Antibody edits against a hemerythrin domain-containing protein

The binder, an antibody Fv, covered a largely helical, highly charged surface of a hemerythrin domain-containing protein from Pigmentibacter, along with nearby loops and the end of the target chain shown. All structures and binding outcomes here were computed, and none was measured.

Target sequence: MDIIKKLINDHHNALALIEKLEKRTQKNDDKTQELVQKLYDEISLHAKSEEKALYKMCEKKNIKLRDIVLEGKIEHSLITRLLEKLISTTPGEDGKFKAILFVLKELLEHHALCDEEEELFPQIKKYFTERELIEMGKFFDDYKEELTVQ

Starting design: VH: QVQLVQSGAEVKETGESLNISCKVSGNIFQTRRISWVRQMPGNGLEWMGRIFPLSGPKNYRPSFQGHVTISADKSTSTAYLQWRSLKASDTAMYYCAREGFMFIFEEGNWIKSIIWGQGTMVTVSS VL: EIVMTQSPLTLPVTPGAPASISCRSSQSLYDDDGDTYFDWYLQKPGQSPQLLIYLGKFRYSGVPDRFSGSGSGTDFTLKISRVEAEDVGVYYCMQRLNYSDFGQGTRLEIK

Structure prediction before any mutation:
């Protein structure tokens, strides 16, 4: 499977976790805490592995791709900050959890659907062969496995 | 590998304060819940409370609320269980546990992960 | 607080024989997706507790397939198809739907 398909699948999985959390913003129970932890890991592993497997190759390829992925790295940094705030915020106390989750969803949708799926990925298909994309997919999985926390 | 290492056994007197620790190896301390479980001599397990370490939410069993304090220090990756004034009934083994989920790439699935400390024996004499 | 009631409290078993431990909760342990927030633990002599079964039916990593969990809502059963010497210890049920509560324990002994 090529890296683009793997990244799109990860985006869907992360957004699905956010949808489950949106129904639970007033619940400080075991399931809500588990979903927050899963969301943190899903996005963090995705972002770190994407930077190593895809963004690094884009930076080497040409200036246009480099500039796009530099913006993507900054977006990853902002998303990570929001995830850290989310996991440290108690659901249901004062509306902060719901507000953080809303902003996180908006930023993640913009980054994943607009900046990557609509803009970056079509450009990548112009500059990399199918075989190269499959090889990047393997590296992406290997990086995720290395980074997986027990 | 992730390990939970608890502080050593304690022998104390009624009315004294105590702070026992649970140090988590690795860099995931703040993203996983830490629970404390009591086991009085000859008795079963009792869940005492839980914390998300990043300044986070605490949940106490009501019978322990106000008697113990659960806390965490991100900079040392250490969770704490504290008493301001020990009772003889606090004589017990105390376990910490870190729980969460781990992603399994071969299955595309999340599985339960839980790691226990070795226990801290606390003996309180009058 | 959810009361977890185990039976029996002591279970002597002949090696190789099956064993069954029951646990009843004072209220339903289903979440809003139908998952059961119920676990089984074993504490072997002198050791920390170890997870056997989570969400009522899933075996934890490394747990032999002779262990199985079943049940729904308020009534749960742990079965061991053939008891081995290493299975000696105290078995606890636990709910984690709201906070956590353990059952009183079932001591499994070899006759």
């Amino acid at each position: 499977m090529d890296i683009i398909k793997k990244l799109i699948n990860d985006h869907h999985n992360a957004l699905a976790l956010i949808e489950k959390l949106e129904k639970r913003t007033q619940k400080n129970d075991d399931k809500t805490q588990e979903l927050v932890q899963k969301l943190y890991d899903e996005i963090s592993l995705h972002a770190k592995s994407e930077e190593k497997a895809l963004y690094k190759m884009c930076e080497k390829k040409n200036i246009k791709l480099r500039d796009i992925v530099l913006e993507g790295k900054i977006e990853h940094s902002l998303i990570t900050r929001l995830l850290e705030k989310l996991i440290s915020t108690t659901p249901g106390e004062d509306g902060k959890f719901k507000a953080i989750l809303f902003v996180l969803k908006e930023l993640l949708e913009h980054h994943a659907l607009c900046d990557e799926e609509e803009e970056l990925f079509p450009q990548i298909k112009k500059y990399f062969t199918e075989r190269e994309l499959i090889e990047m997919g393997k590296f992406f999985d290997d990086y995720k496995e290395e980074l997986t926390v027990q | 590998q992730v390990q939970l290492v608890q502080s050593g056994a304690e022998v104390k007197e009624t009315g004294e304060s105590l702070n026992i620790s649970c140090k988590v190896s690795g860099n995931i301390f703040q993203t996983r819940r830490i629970s404390w479980v009591r086991q009085m001599p000859g008795n079963g397990l009792e869940w005492m409370g839980r914390i998300f370490p990043l300044s986070g939410p605490k949940n106490y069993r009501p019978s322990f609320q106000g008697h113990v304090t659960i806390s965490a220090d991100k900079s040392t990756s250490t969770a704490y269980l504290q008493w301001r004034s020990l009772k003889a009934s606090d004589t017990a083994m105390y376990y910490c546990a870190r729980e969460g989920f781990m992603f399994i790439f071969e299955e595309g699935n999340w599985i339960k992960s839980i790691i226990w400390g070795q226990g801290t024996m606390v003996t309180v004499s009058s | 607080e959810i009361v977890m009631t185990q039976s029996p409290l002591t279970l002597p078993v002949t090696p190789g024989a099956p064993a069954s431990i029951s646990c009843r909760s004072s209220q339903s342990l289903y979440d809003d997706d139908g998952d059961t927030y119920f676990d089984w633990y074993l504490q072997k002599p002198g050791q920390s507790p170890q997870l056997l079964i989570y969400l009522g039916k899933f075996r934890y990593s490394g747990v032999p397939d002779r262990f199985s969990g079943s049940g729904s809502g308020t009534d749960f059963t742990l079965k061991i198809s053939r008891v081995e010497a290493e299975d000696v210890g105290v078995y606890y049920c636990m709910q984690r739907l709201n906070y956590s509560d353990f059952g009183q324990g079932t001591r499994l002994e070899i006759k």

Numbering runs sequentially along each chain, not by an antibody scheme. Each variant was made from, and compared with, the best design so far, called the incumbent.

1. Heavy-chain R98T replaced a CDR-H3 arginine that hydrogen-bonded to the backbone of the target's Gln150. The edit was predicted to be damaging. The variant could not be placed reliably on the target; threonine was probably too short to make the same bond.

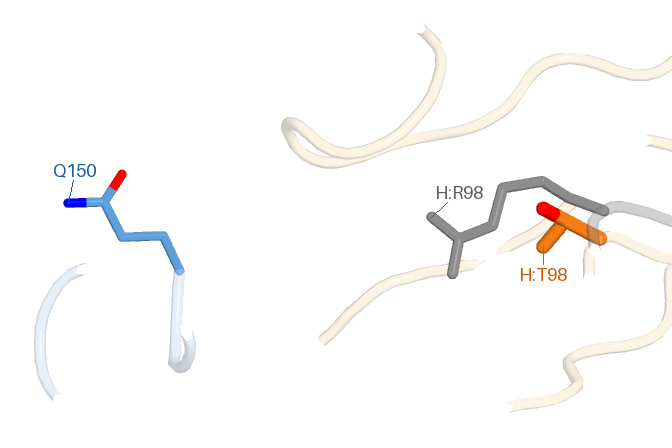
Heavy-chain R98T near the target's Gln150, with the old side chain gray, the new one orange and target residues blue. Only one of the repeated predictions is pictured each time, with dashes for its possible hydrogen bonds; the text goes by what most predictions agree on, which may be fewer bonds.

2. Light-chain D33N changed a CDR-L1 aspartate that formed a salt bridge with the target's Lys31. Predicted affinity decreased sharply, and no dependable binding arrangement emerged. Asparagine is nearly the same size but neutral, which pointed to the lost charge.

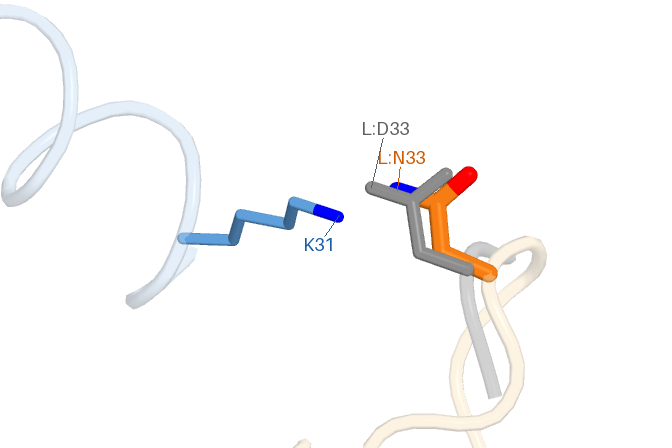
Light-chain D33N, laid onto the earlier design's pose, beside the target's Lys31.

3. Heavy-chain F101I altered a CDR-H3 residue that lay against the target's Glu34 and Lys38 and hydrogen-bonded through its backbone to Gln37. It was predicted to be tolerated, without displacing the incumbent. Isoleucine kept all these contacts, so a hydrophobic side chain without a ring apparently sufficed.

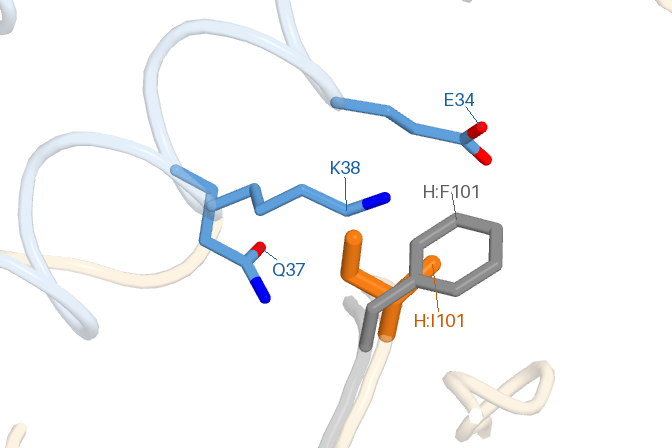
Heavy-chain F101I with the target's Glu34, Gln37 and Lys38.

4. Heavy-chain F52D exchanged a CDR-H2 ring resting on the target's Gln33 and Ile87 for aspartate. The edit was predicted to be severely damaging. The modelled complex was uncertain, but a small, charged group would be expected to cover the nonpolar isoleucine poorly.

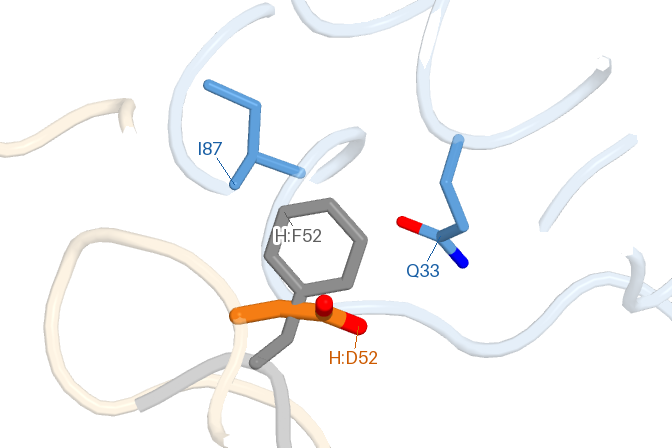
Heavy-chain F52D with the target's Gln33 and Ile87.

5. Heavy-chain G56E + light-chain D32V changed a glycine that grazed the target's Ser88 and an aspartate that formed salt bridges with its Arg24 and Lys27. A large decrease in predicted affinity followed, with no trustworthy placement. Lost charge pairing or crowding at the former glycine could have been responsible; neither edit was tested alone.

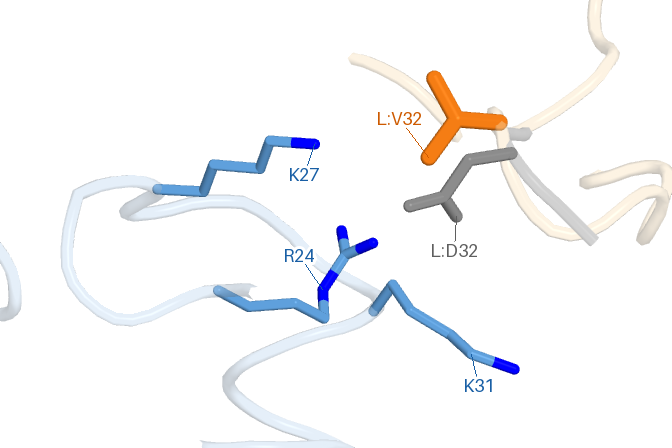
Light-chain D32V with the target's Arg24, Lys27 and Lys31.

6. Heavy-chain W110F shrank a CDR-H3 side chain that leaned on the target's Lys38 and Asp41. Predicted affinity decreased. The new contacts could not be established, though phenylalanine may have lacked tryptophan's breadth or its polar ring nitrogen.

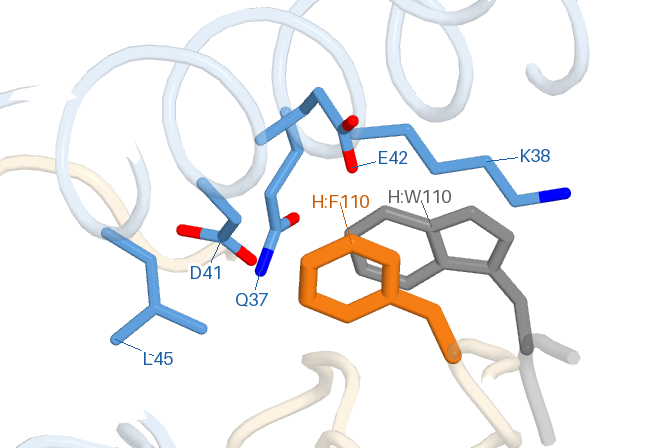
Heavy-chain W110F with the target's Gln37, Lys38, Asp41, Glu42 and Leu45.

7. Heavy-chain T31N + S55D replaced a CDR-H1 threonine touching the target's Tyr40 and Ile87 and a CDR-H2 serine skimming its Ser88. The pair was predicted to be advantageous and became the incumbent. Asn31 retained only the Tyr40 contact, while Asp55 stayed at the fringe. Elsewhere, heavy-chain Phe29 reached the target's Tyr40 and Leu45, and heavy-chain Phe52 reached its Gln37. This repacking may have helped, but neither edit could be credited separately.

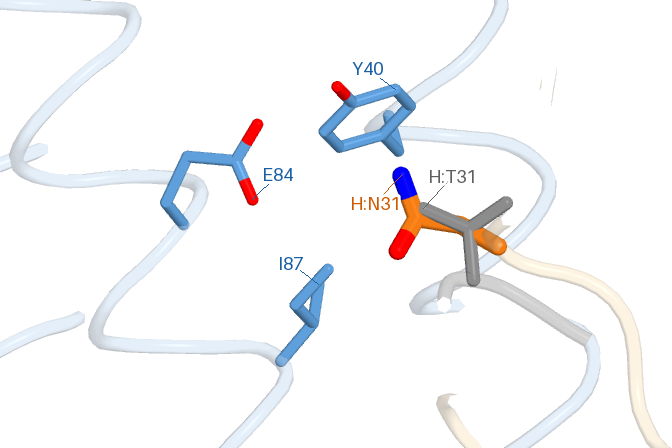
Heavy-chain T31N with the target's Tyr40, Glu84 and Ile87.

8. Heavy-chain F105V trimmed a CDR-H3 ring that sat against the target's Lys144 and Glu145. Predicted affinity increased, and the edit was carried forward. Valine kept both contacts and added the target's Asp141. Heavy-chain Phe29 left the target's Tyr40 and Leu45 for Asp41, and both it and heavy-chain Arg98 gained hydrogen bonds to the target's Gln150 backbone. The smaller side chain perhaps let the target's tail settle closer.

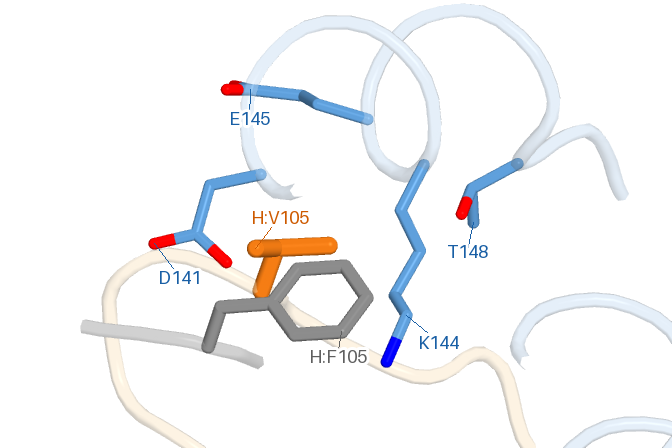
Heavy-chain F105V with the target's Asp141, Lys144, Glu145 and Thr148.

9. Heavy-chain F103K put lysine in place of a CDR-H3 ring contacting the target's Lys144. The change was predicted to be neutral, and the incumbent stayed. Lysine instead formed a salt bridge with the target's Glu42, while heavy-chain Phe29 changed partners and lost its backbone bond to the target's Gln150. Gains and losses seemingly cancelled.

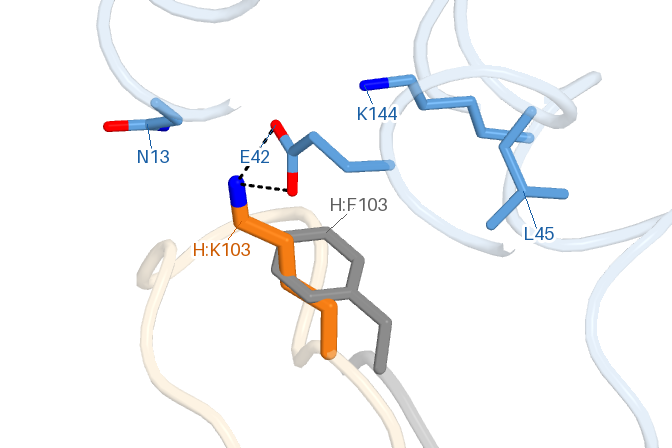
Heavy-chain F103K with the target's Asn13, Glu42, Leu45 and Lys144.

10. Light-chain D35V replaced a CDR-L1 aspartate that, in the incumbent, formed a salt bridge with the target's Lys31. Here predicted affinity decreased steeply. Valine found no lasting partner, and heavy-chain Phe29 lost several contacts. The missing charge was a likely cause, although the loop's shape may also have changed.

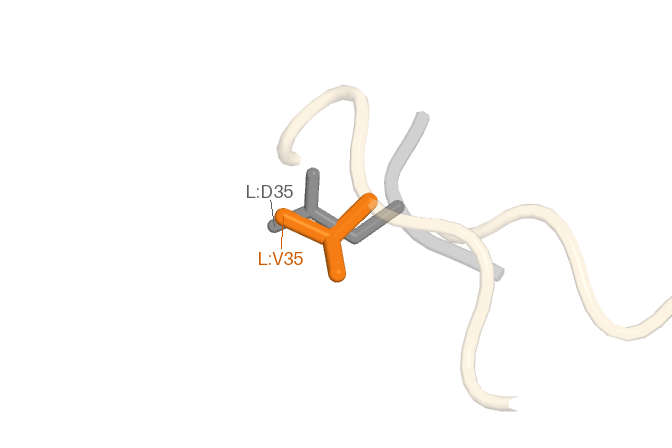
Light-chain D35V, with the old binder laid onto the new pose and no target residue close enough to draw.

11. Light-chain R96S shortened a CDR-L3 arginine that lay against the target's Asp30 and made a salt bridge with it. This was predicted to be highly damaging. Serine only brushed Asp30, and several heavy-chain contacts disappeared. The site probably needed arginine's reach and positive charge.

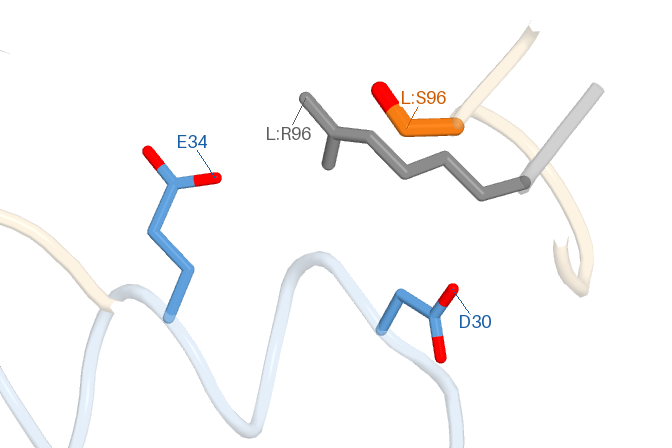
Light-chain R96S with the target's Asp30 and Glu34.

12. Light-chain Y37R changed a CDR-L1 tyrosine that touched the target's Asp30 and Lys31 and hydrogen-bonded to its Glu34. Predicted affinity increased, making this the incumbent. Arginine kept the packing and formed salt bridges with both acids, apparently outweighing repulsion from Lys31. Light-chain Asp33 also gained a salt bridge to the target's Lys20, and light-chain Leu97 a backbone bond to its Asp30. Heavy-chain Arg50 and light-chain Asp32 each lost a salt bridge.

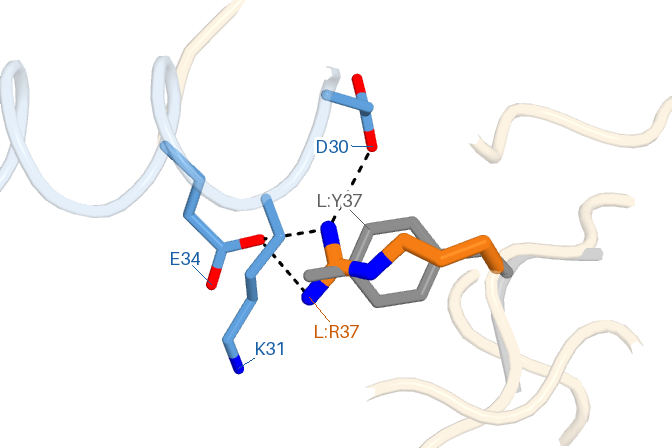
Light-chain Y37R with the target's Asp30, Lys31 and Glu34.

13. Heavy-chain D55S + N59D altered two CDR-H2 residues: Asp55 by now hydrogen-bonded to the target's Ser88, and Asn59 to its Gln33 and Asn28 backbone. The combination was predicted to be tolerated, leaving the incumbent in place. The restored serine made no persistent contact, and Asp59 kept only the Gln33 bond. Either the lost bonds mattered little or shifts elsewhere compensated.

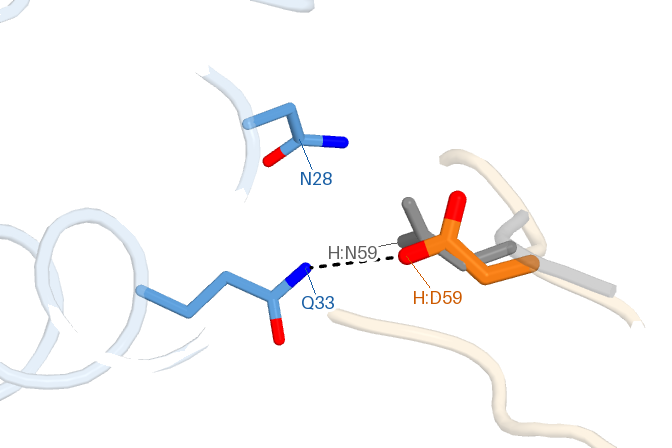
Heavy-chain N59D with the target's Asn28 and Gln33.

14. Light-chain D33N was tried again, now that the aspartate paired with both the target's Lys20 and Lys31. Once more, predicted affinity decreased greatly. Asparagine merely grazed the target's Arg24 and Lys31, and heavy-chain Phe29 lost several contacts. The same result in two backgrounds strengthened the case for a negative charge here.

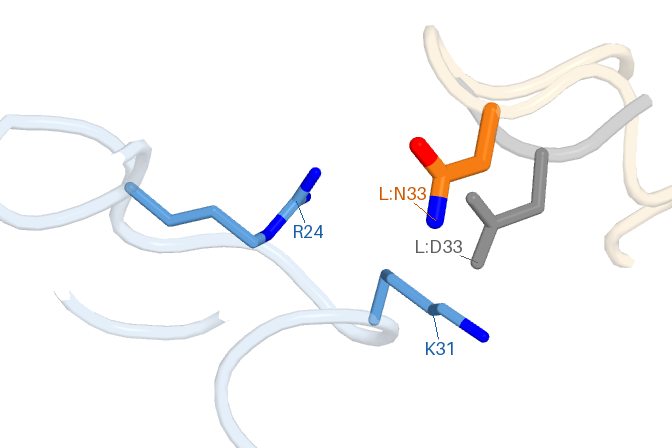
Light-chain D33N, with the old binder laid onto the new pose, near the target's Arg24 and Lys31.

The best design was variant 12, carrying heavy-chain T31N + S55D + F105V and light-chain Y37R. Its interface was modelled with confidence, and its predicted affinity was far above that of the starting design.

Final design: VH: QVQLVQSGAEVKETGESLNISCKVSGNIFQNRRISWVRQMPGNGLEWMGRIFPLDGPKNYRPSFQGHVTISADKSTSTAYLQWRSLKASDTAMYYCAREGFMFIVEEGNWIKSIIWGQGTMVTVSS VL: EIVMTQSPLTLPVTPGAPASISCRSSQSLYDDDGDTRFDWYLQKPGQSPQLLIYLGKFRYSGVPDRFSGSGSGTDFTLKISRVEAEDVGVYYCMQRLNYSDFGQGTRLEIK

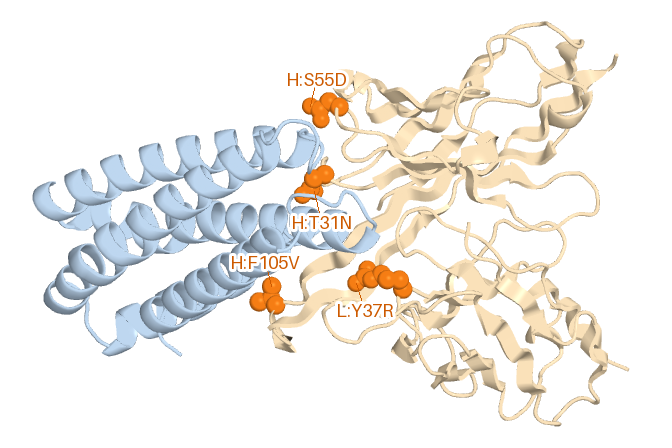
The whole final complex, with the target pale blue, the binder pale orange and side chains differing from the start as orange spheres.

Against this target, the predictions favored matched charges on the light chain: aspartates at 33 and 35, toward the basic patch around the target's Lys31, and arginines at 37 and 96, toward its acidic Asp30 and Glu34. On the heavy chain they favored Phe52 over the target's Ile87, Trp110 against its Lys38 and Asp41, Arg98 reaching its tail, and a compact valine at 105. Heavy-chain 101 accepted either hydrophobic residue tried, and 103 accepted phenylalanine or lysine. The changes to avoid, by these predictions, were neutralizing those light-chain charges, placing an acid at heavy-chain 52, shrinking heavy-chain 98 or 110, and combining heavy-chain G56E with light-chain D32V.